Side-chain swaps in a minibinder for an Anaerotruncus head-tail adaptor protein

The binder covered a mixed surface on the target, a head-tail adaptor protein from Anaerotruncus (possibly a single domain of it). That surface took in a helical stretch near the N terminus, several strands, and loops bearing aromatic and charged side chains. No binding was measured; every structure and outcome here is a computed prediction.

Target sequence: MLNVANLVIDPAFAQNISLYRSSGKWDKGKFISNPPEQLTIIGSVQPAGEKDTIMTPQGNQIQAEVAVYSNSVIHTTRAGNDPGLSDEIEWSGARYRVMRVEDWHDFGYYKALCVRKAGGQ

Starting binder, 84 residues in three helices: SELDKIIEEGLEALRKAKPDRSDLELAEILEDMINLVIGLTPYLMVKKGLMTEEEGPKEVKELLKIVSRKFKKVKARIKKEENQ

Predicted structure:
């Protein structure tokens, strides 16, 4: 089994995942965002495993709530040439923010670890 | 157990396929693959009306705990071998 993409894009398993992506620019240390773009990616959204932890800015590890497996690129907050905010996904009536992305593209997938947004939609 | 066999056979197959990856990386990938398959099954059952949307995530979480315990032992063994 060398390519996980075959599992997540197969019509029997594939989920359409609503994804919200914000791009923009940094101005004087402040992010000025463009209007959010709504995208659909193909993959699997499921509860995160116990190994799926996220490092906070304070240096603490917390448990991710949701894992997304997809062959599409998923973004966290980024600076540089293509700046933007973390992607958000919609699952089970709630909005989740992508906190960490693992690049396993040589196995056919990206893995996004997400937490529920405050004020949950 | 059957899960133990799946893990050992899976690691051997991954070593042959990706000999340039560390055993610890391969264990992380294999755990992801197993967790993904576990999560896909209840999704299919909900889709076919055999399980409610609320029941699926609960069953997945319980199975993921079992997988995590197995992989903690595997990863600990690998780290010990690497620290020789």
């Amino acid at each position: 089994m060398l390519n996980v993409a075959n599992l997540v894009i197969d019509p029997a398993f594939a989920q359409n995942i609503s994804l919200y992506r914000s791009s923009g620019k940094w101005d004087k240390g402040k992010f000025i965002s463009n209007p959010p773009e709504q995208l659909t990616i193909i993959g699997s959204v499921q509860p995160a495993g116990e190994k799926d932890t996220i490092m906070t800015p304070q240096g603490n590890q917390i448990q991710a709530e949701v894992a997304v497996y997809s062959n599409s690129v998923i973004h966290t907050t980024r600076a540089g040439n293509d700046p933007g905010l973390s992607d958000e996904i919609e699952w089970s009536g709630a909005r989740y923010r992508v906190m960490r992305v693992e690049d396993w593209h040589d196995f056919g997938y990206y893995k996004a670890l997400c937490v529920r947004k405050a004020g949950g939609q | 157990s059957e899960l133990d066999k799946i893990i050992e056979e899976g690691l051997e197959a991954l070593r042959k396929a990706k000999p340039d990856r560390s055993d610890l990386e391969l264990a992380e990938i294999l755990e992801d693959m197993i967790n993904l398959v576990i999560g896909l099954t209840p999704y299919l059952m909900v889709k076919k009306g055999l399980m409610t949307e609320e029941e699926g995530p609960k069953e997945v979480k319980e199975l993921l705990k079992i997988v995590s315990r197995k992989f903690k032992k595997v990863k600990a063994r690998i780290k010990k071998e690497e620290n020789q």

Each trial was made on the best design so far, called the baseline, and compared with it. Swapped positions always belong to the binder.

Trial 1 swapped E to Y at position 28 and D to E at position 32. Predicted effect on affinity: strongly detrimental. Both helix 2 acids had formed salt bridges with target K51, and D32 had also paired with target K111 and hydrogen-bonded to Y109. The variant could not be placed reliably on the target. Removing one charge and lengthening the other side chain may have upset this network, though neither swap was tested alone.

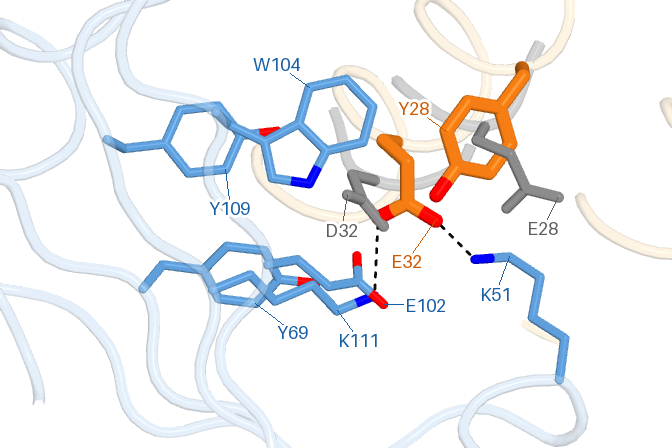
E to Y at position 28 and D to E at position 32 near target K51, Y109 and K111, with old side chains gray, new ones orange and target residues blue. Each close-up shows one of several predicted models, with close polar atoms joined by dashes; the text follows the consensus of the predictions, so the two can differ.

Trial 2 evaluated L to N at position 36, and the result was a far looser predicted binder than the baseline. L36, in the middle of helix 2, had rested against target L7, V8 and Y69. No dependable binding arrangement emerged with asparagine, probably because a short polar amide suited that greasy patch poorly.

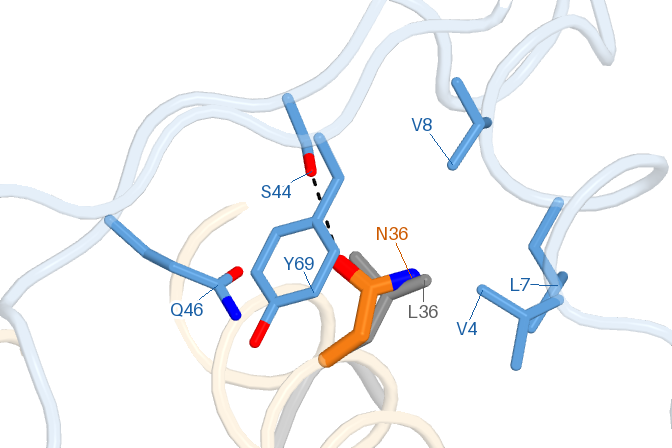
L to N at position 36, with target L7, V8 and Y69.

In trial 3, K to M at position 72 seemed to leave predicted affinity intact. The helix 3 lysine had only grazed target E50, and methionine found no consistent partner. Binder S68 also lost its hold on E50, and Y43 its contact with target F13, at little apparent cost.

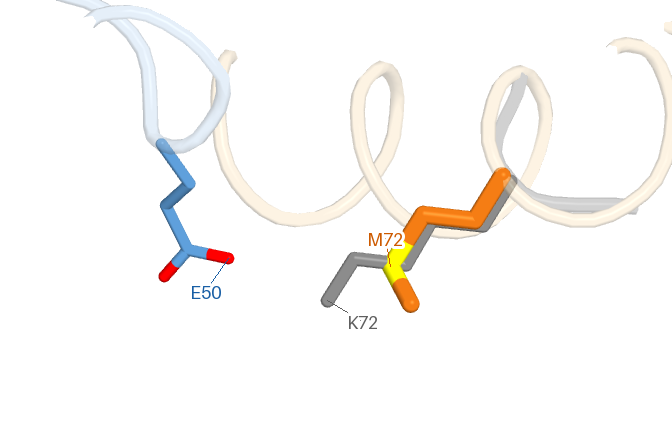
K to M at position 72, with target E50.

Trial 4 combined I to L at position 29 with E to N at position 31. For predicted binding, the pair was severely detrimental. On helix 2, I29 had nestled among target W104, F107 and Y109, while E31 lay against target K51. The variant had no trustworthy placement, so whether the different branching of leucine or the loss of the acid was responsible stayed unclear.

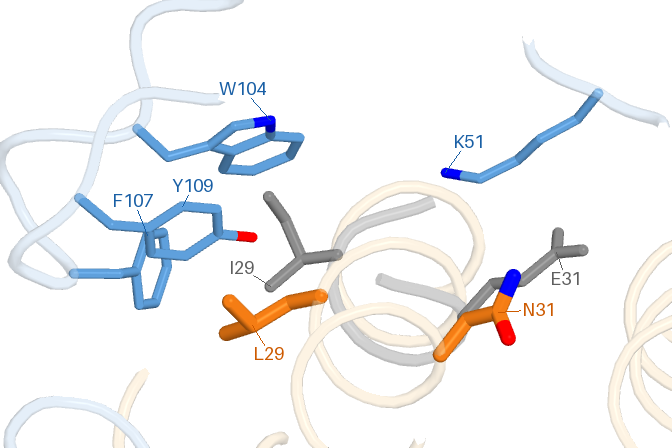
I to L at position 29 and E to N at position 31, with target K51, W104, F107 and Y109.

Trial 5 swapped L to Q at position 36 and Y to F at position 43. Expected effect on affinity: detrimental. Q36 kept target Y69 and reached V4 but gave up L7 and V8. Farther along helix 2, F43 kept target Q15 and lost F13. The result fitted the preference for a nonpolar residue at position 36 suggested by trial 2, although the second swap could have contributed.

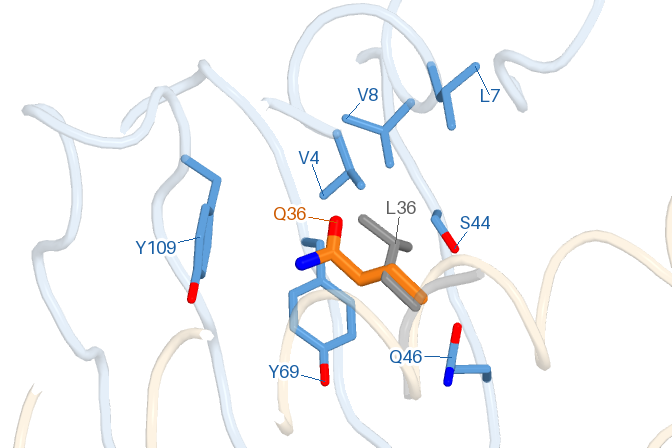
L to Q at position 36, with target V4, L7, V8 and Y69.

Trial 6 evaluated R to M at position 21, and the variant was predicted to bind about as tightly as the baseline. R21, in the loop after helix 1, had lain against target W104 and F107 and formed a salt bridge with D106. Methionine retained only F107, and binder K18 lost its hydrogen bond to the D106 backbone. These polar links appeared dispensable, perhaps because water competed for them.

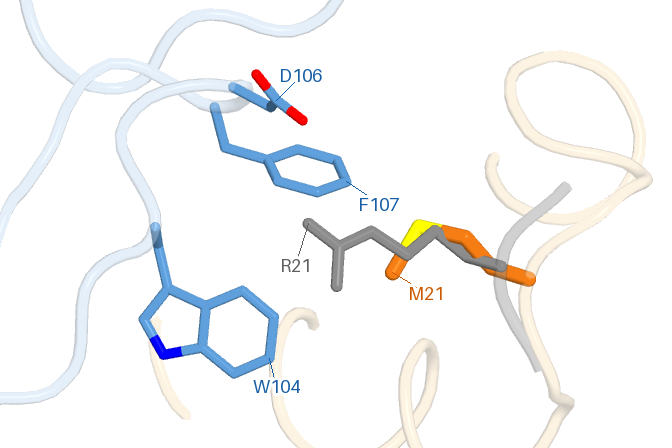
R to M at position 21, with target W104, D106 and F107.

In trial 7, K to A at position 18 with R to L at position 21 seemed to preserve modelled affinity. Both loop positions lost their links to target D106 but still touched F107, which binder L14 and M33 now reached too. Added nonpolar contact may have offset the losses. The baseline was still the starting design.

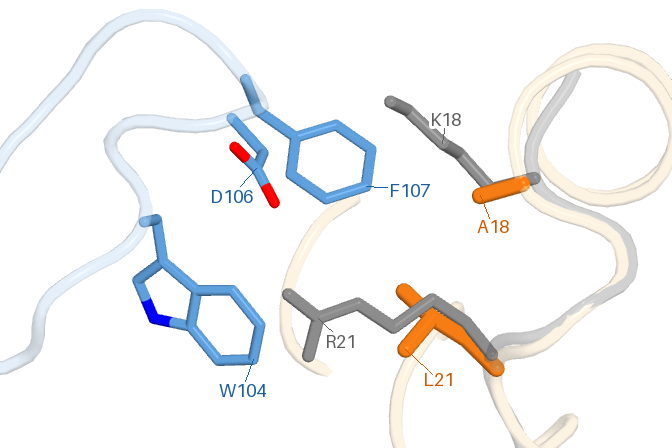
K to A at position 18 and R to L at position 21, with target W104, D106 and F107.

Trial 8 paired E to I at position 28 with L to E at position 40. For computed binding, this was highly detrimental. Position 28 traded its salt bridge with target K51 for contact with W104. Position 40, also on helix 2, kept target F13 and gained a hydrogen bond to S44 but lost L7. Either the missing salt bridge or the cost of putting a carboxylate against a hydrophobic surface could have explained the drop.

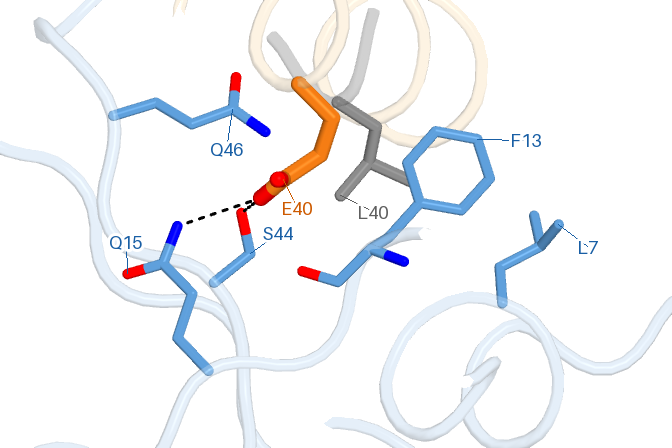
L to E at position 40, with target L7, F13 and S44.

Trial 9 swapped I to V at position 29. Predicted effect on affinity: beneficial. Valine kept target W104 and F107 while letting go of Y109, and binder L14 and L26 came into contact with F107. A smaller, still beta-branched side chain may have let the helices settle around that ring. This variant became the baseline.

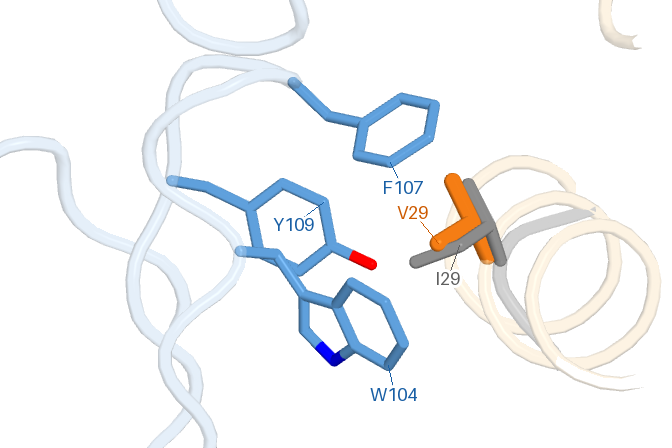
I to V at position 29, with target W104, F107 and Y109.

Trial 10 evaluated A to E at position 17 with Y to K at position 43, giving a tighter predicted binder than the baseline. On helix 1, A17 had touched target L2, whereas E17 merely brushed M1. Y43 had leaned on target F13, whereas K43 hydrogen-bonded to Q15, S44 and the V45 backbone. The backbone of binder N35 also gained a bond to target Q46. A flexible hydrogen-bond donor plausibly suited these polar strands, but its effect was not isolated. Both swaps were carried forward.

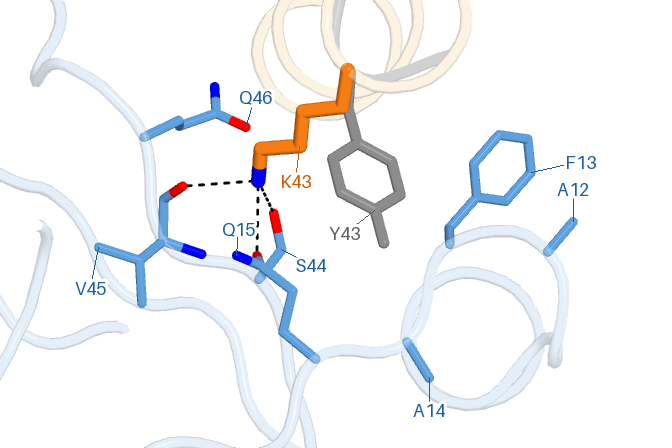
Y to K at position 43, with target F13, Q15, S44 and V45.

In trial 11, P to S at position 57 with V to E at position 60, both on helix 3, seemed to enhance predicted affinity. Serine, like proline, only skimmed target P47. E60 kept the contact valine had made with P47 and added a hydrogen bond to Q46. Elsewhere, binder D32 bonded to target Y69 and binder K72 paired with target E50, while K43 lost its bonds to Q15 and S44. The new polar contacts may have helped, as might removing a helix proline. Both swaps joined the baseline.

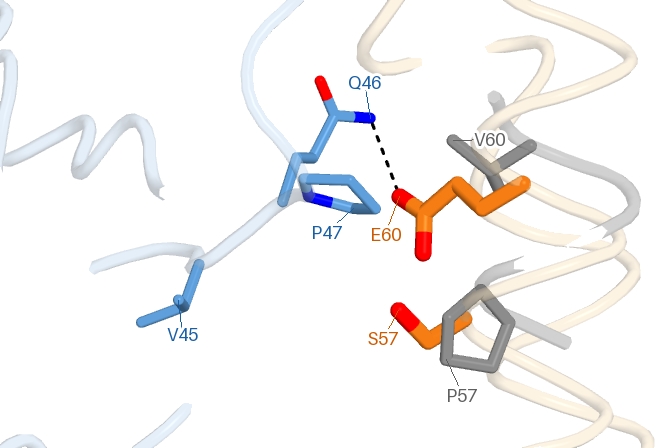
P to S at position 57 and V to E at position 60, with target Q46 and P47.

Trial 12 combined M to Q at position 33 with K to L at position 65. For expected binding, the pair was neutral. On helix 2, glutamine touched target V4 as methionine had. On helix 3, leucine lay more fully against target E50 than lysine had, but offered nothing to complement its charge. Neither was kept.

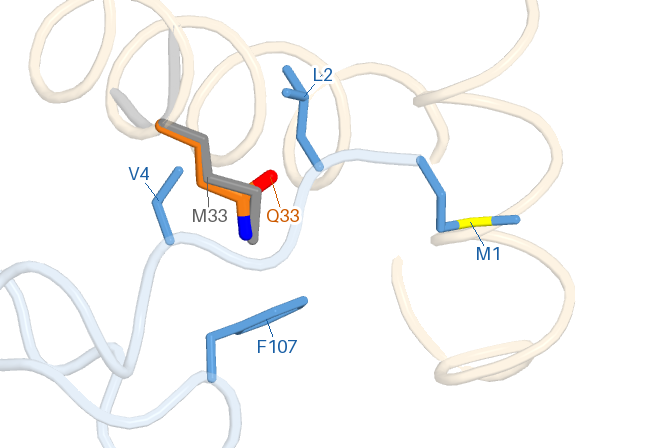
M to Q at position 33, with target V4.

Trial 13 swapped E to R at position 25. Modelled effect on affinity: detrimental. E25, early in helix 2, had rested on target W104. Arginine kept that contact, reached F107 and formed a salt bridge with D106. However, the binder shifted: its L14 and K18 came away from F107, and K18 lost its bond to the D106 backbone. The new salt bridge apparently cost more in displaced neighbours than it returned.

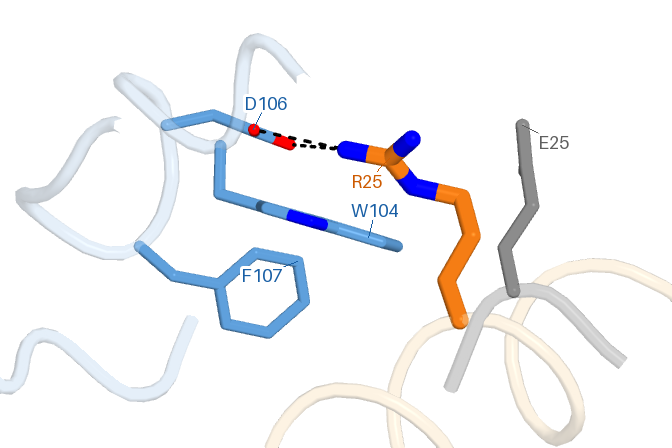
E to R at position 25, with target W104, D106 and F107.

Trial 14 evaluated L to F at position 14, and the variant matched the baseline in predicted affinity. The larger helix 1 side chain kept target F107 and reached L2, while binder V29 regained target Y109. The extra contact brought no clear gain, so leucine stayed.

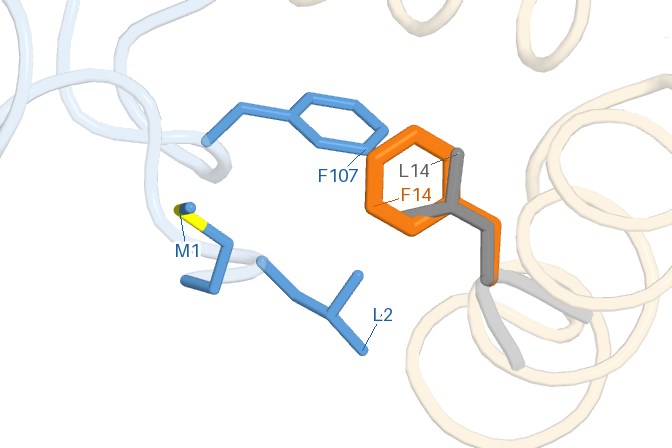
L to F at position 14, with target L2 and F107.

In trial 15, S to I at position 57 with K to W at position 61 seemed to leave computed affinity unchanged. Isoleucine sat against target P47 and W91, where serine had hardly reached P47, and tryptophan took over the lysine's contact with P47. This part of helix 3 apparently tolerated bulk without profiting from it, and the baseline stood.

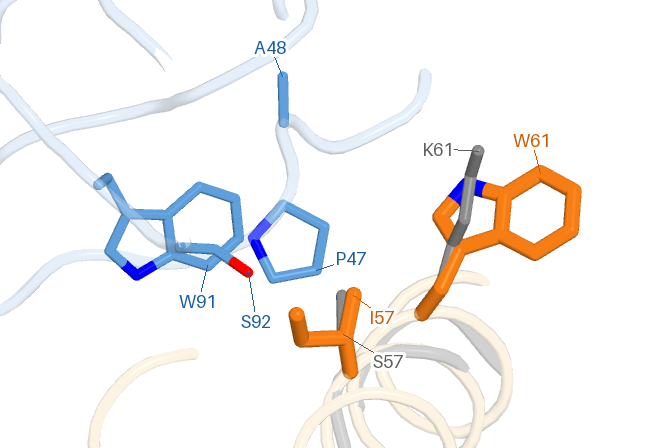
S to I at position 57 and K to W at position 61, with target P47 and W91.

Trial 16 swapped L to I at position 64 and S to H at position 68, both on helix 3. For predicted binding, this was neutral. I64 met target Q46, which leucine had only skirted. H68 lay against target E50 and K51 but lacked the serine's hydrogen bond to E50. Binder K72 lost its salt bridge to E50, and the binder's E28 backbone lost its bond to K51. Gains and losses may have cancelled, and the swaps were dropped.

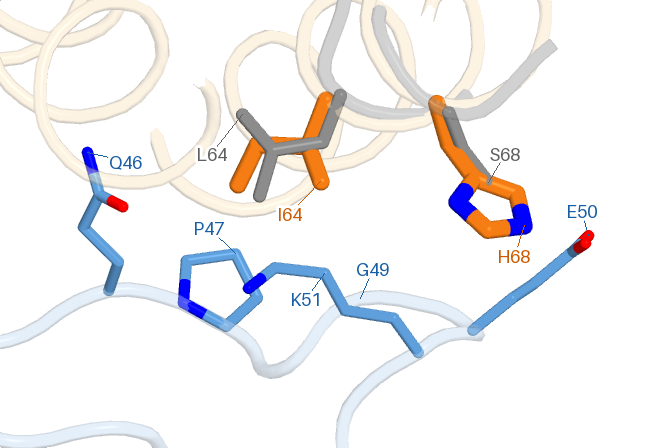
L to I at position 64 and S to H at position 68, with target Q46, E50 and K51.

Trial 17 swapped E to V at position 25. Effect on affinity: none expected. Valine kept target W104 and added F107, while binder R21 slipped off W104. Set beside trial 13, this suggested that the acid was unnecessary and that the trouble with arginine lay in its length or positive charge. The baseline was retained.

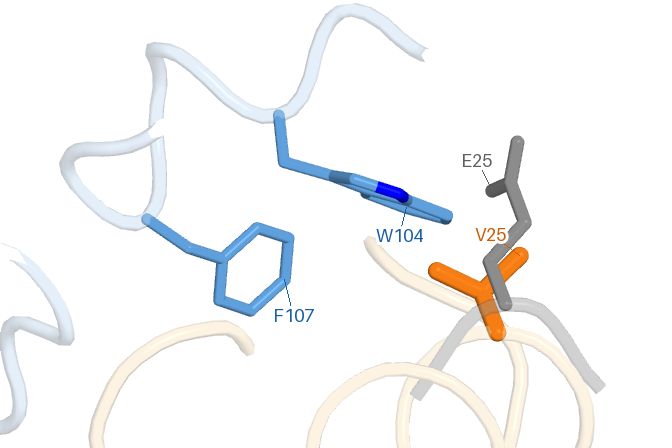
E to V at position 25, with target W104 and F107.

The best design overall came from trial 11 and carried E17, V29, K43, S57 and E60. It was predicted to bind far better than the start, with a confidently modelled interface.

Final sequence: SELDKIIEEGLEALRKEKPDRSDLELAEVLEDMINLVIGLTPKLMVKKGLMTEEEGSKEEKELLKIVSRKFKKVKARIKKEENQ

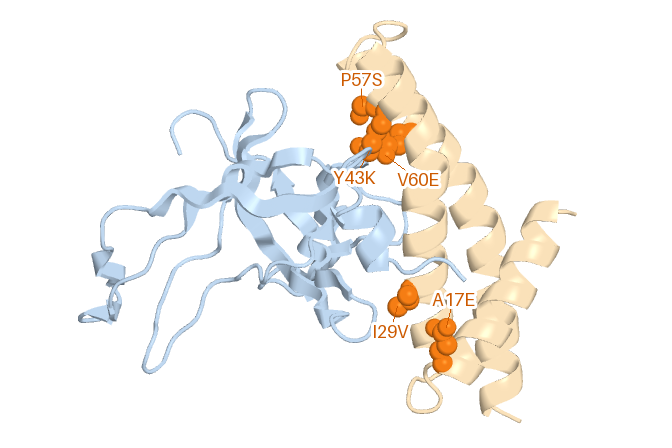
The final complex, with the target pale blue, the binder pale orange and side chains that differ from the start as orange spheres.

The predictions favored an interface carried by helix 2. They favored a compact valine at binder position 29 against target W104 and F107, with binder L14 and L26 flanking F107, and leucines at positions 36 and 40 over target V8, Y69 and F13. They also supported keeping binder E28, E31 and D32 near target K51, with D32 reaching K111 as well, although these acids and L40 were only changed in paired swaps. Along the target's Q46 strand, they favored polar partners, K43 and E60, each introduced with a companion swap.

Binder positions 14, 18, 21, 33, 61, 64, 65, 68 and 72 tolerated the replacements tried, and added hydrophobic bulk around the periphery brought no predicted gain. The predictions argued against polar residues at position 36 and arginine at position 25, and less directly against an acid at position 40 or disturbing the acidic cluster.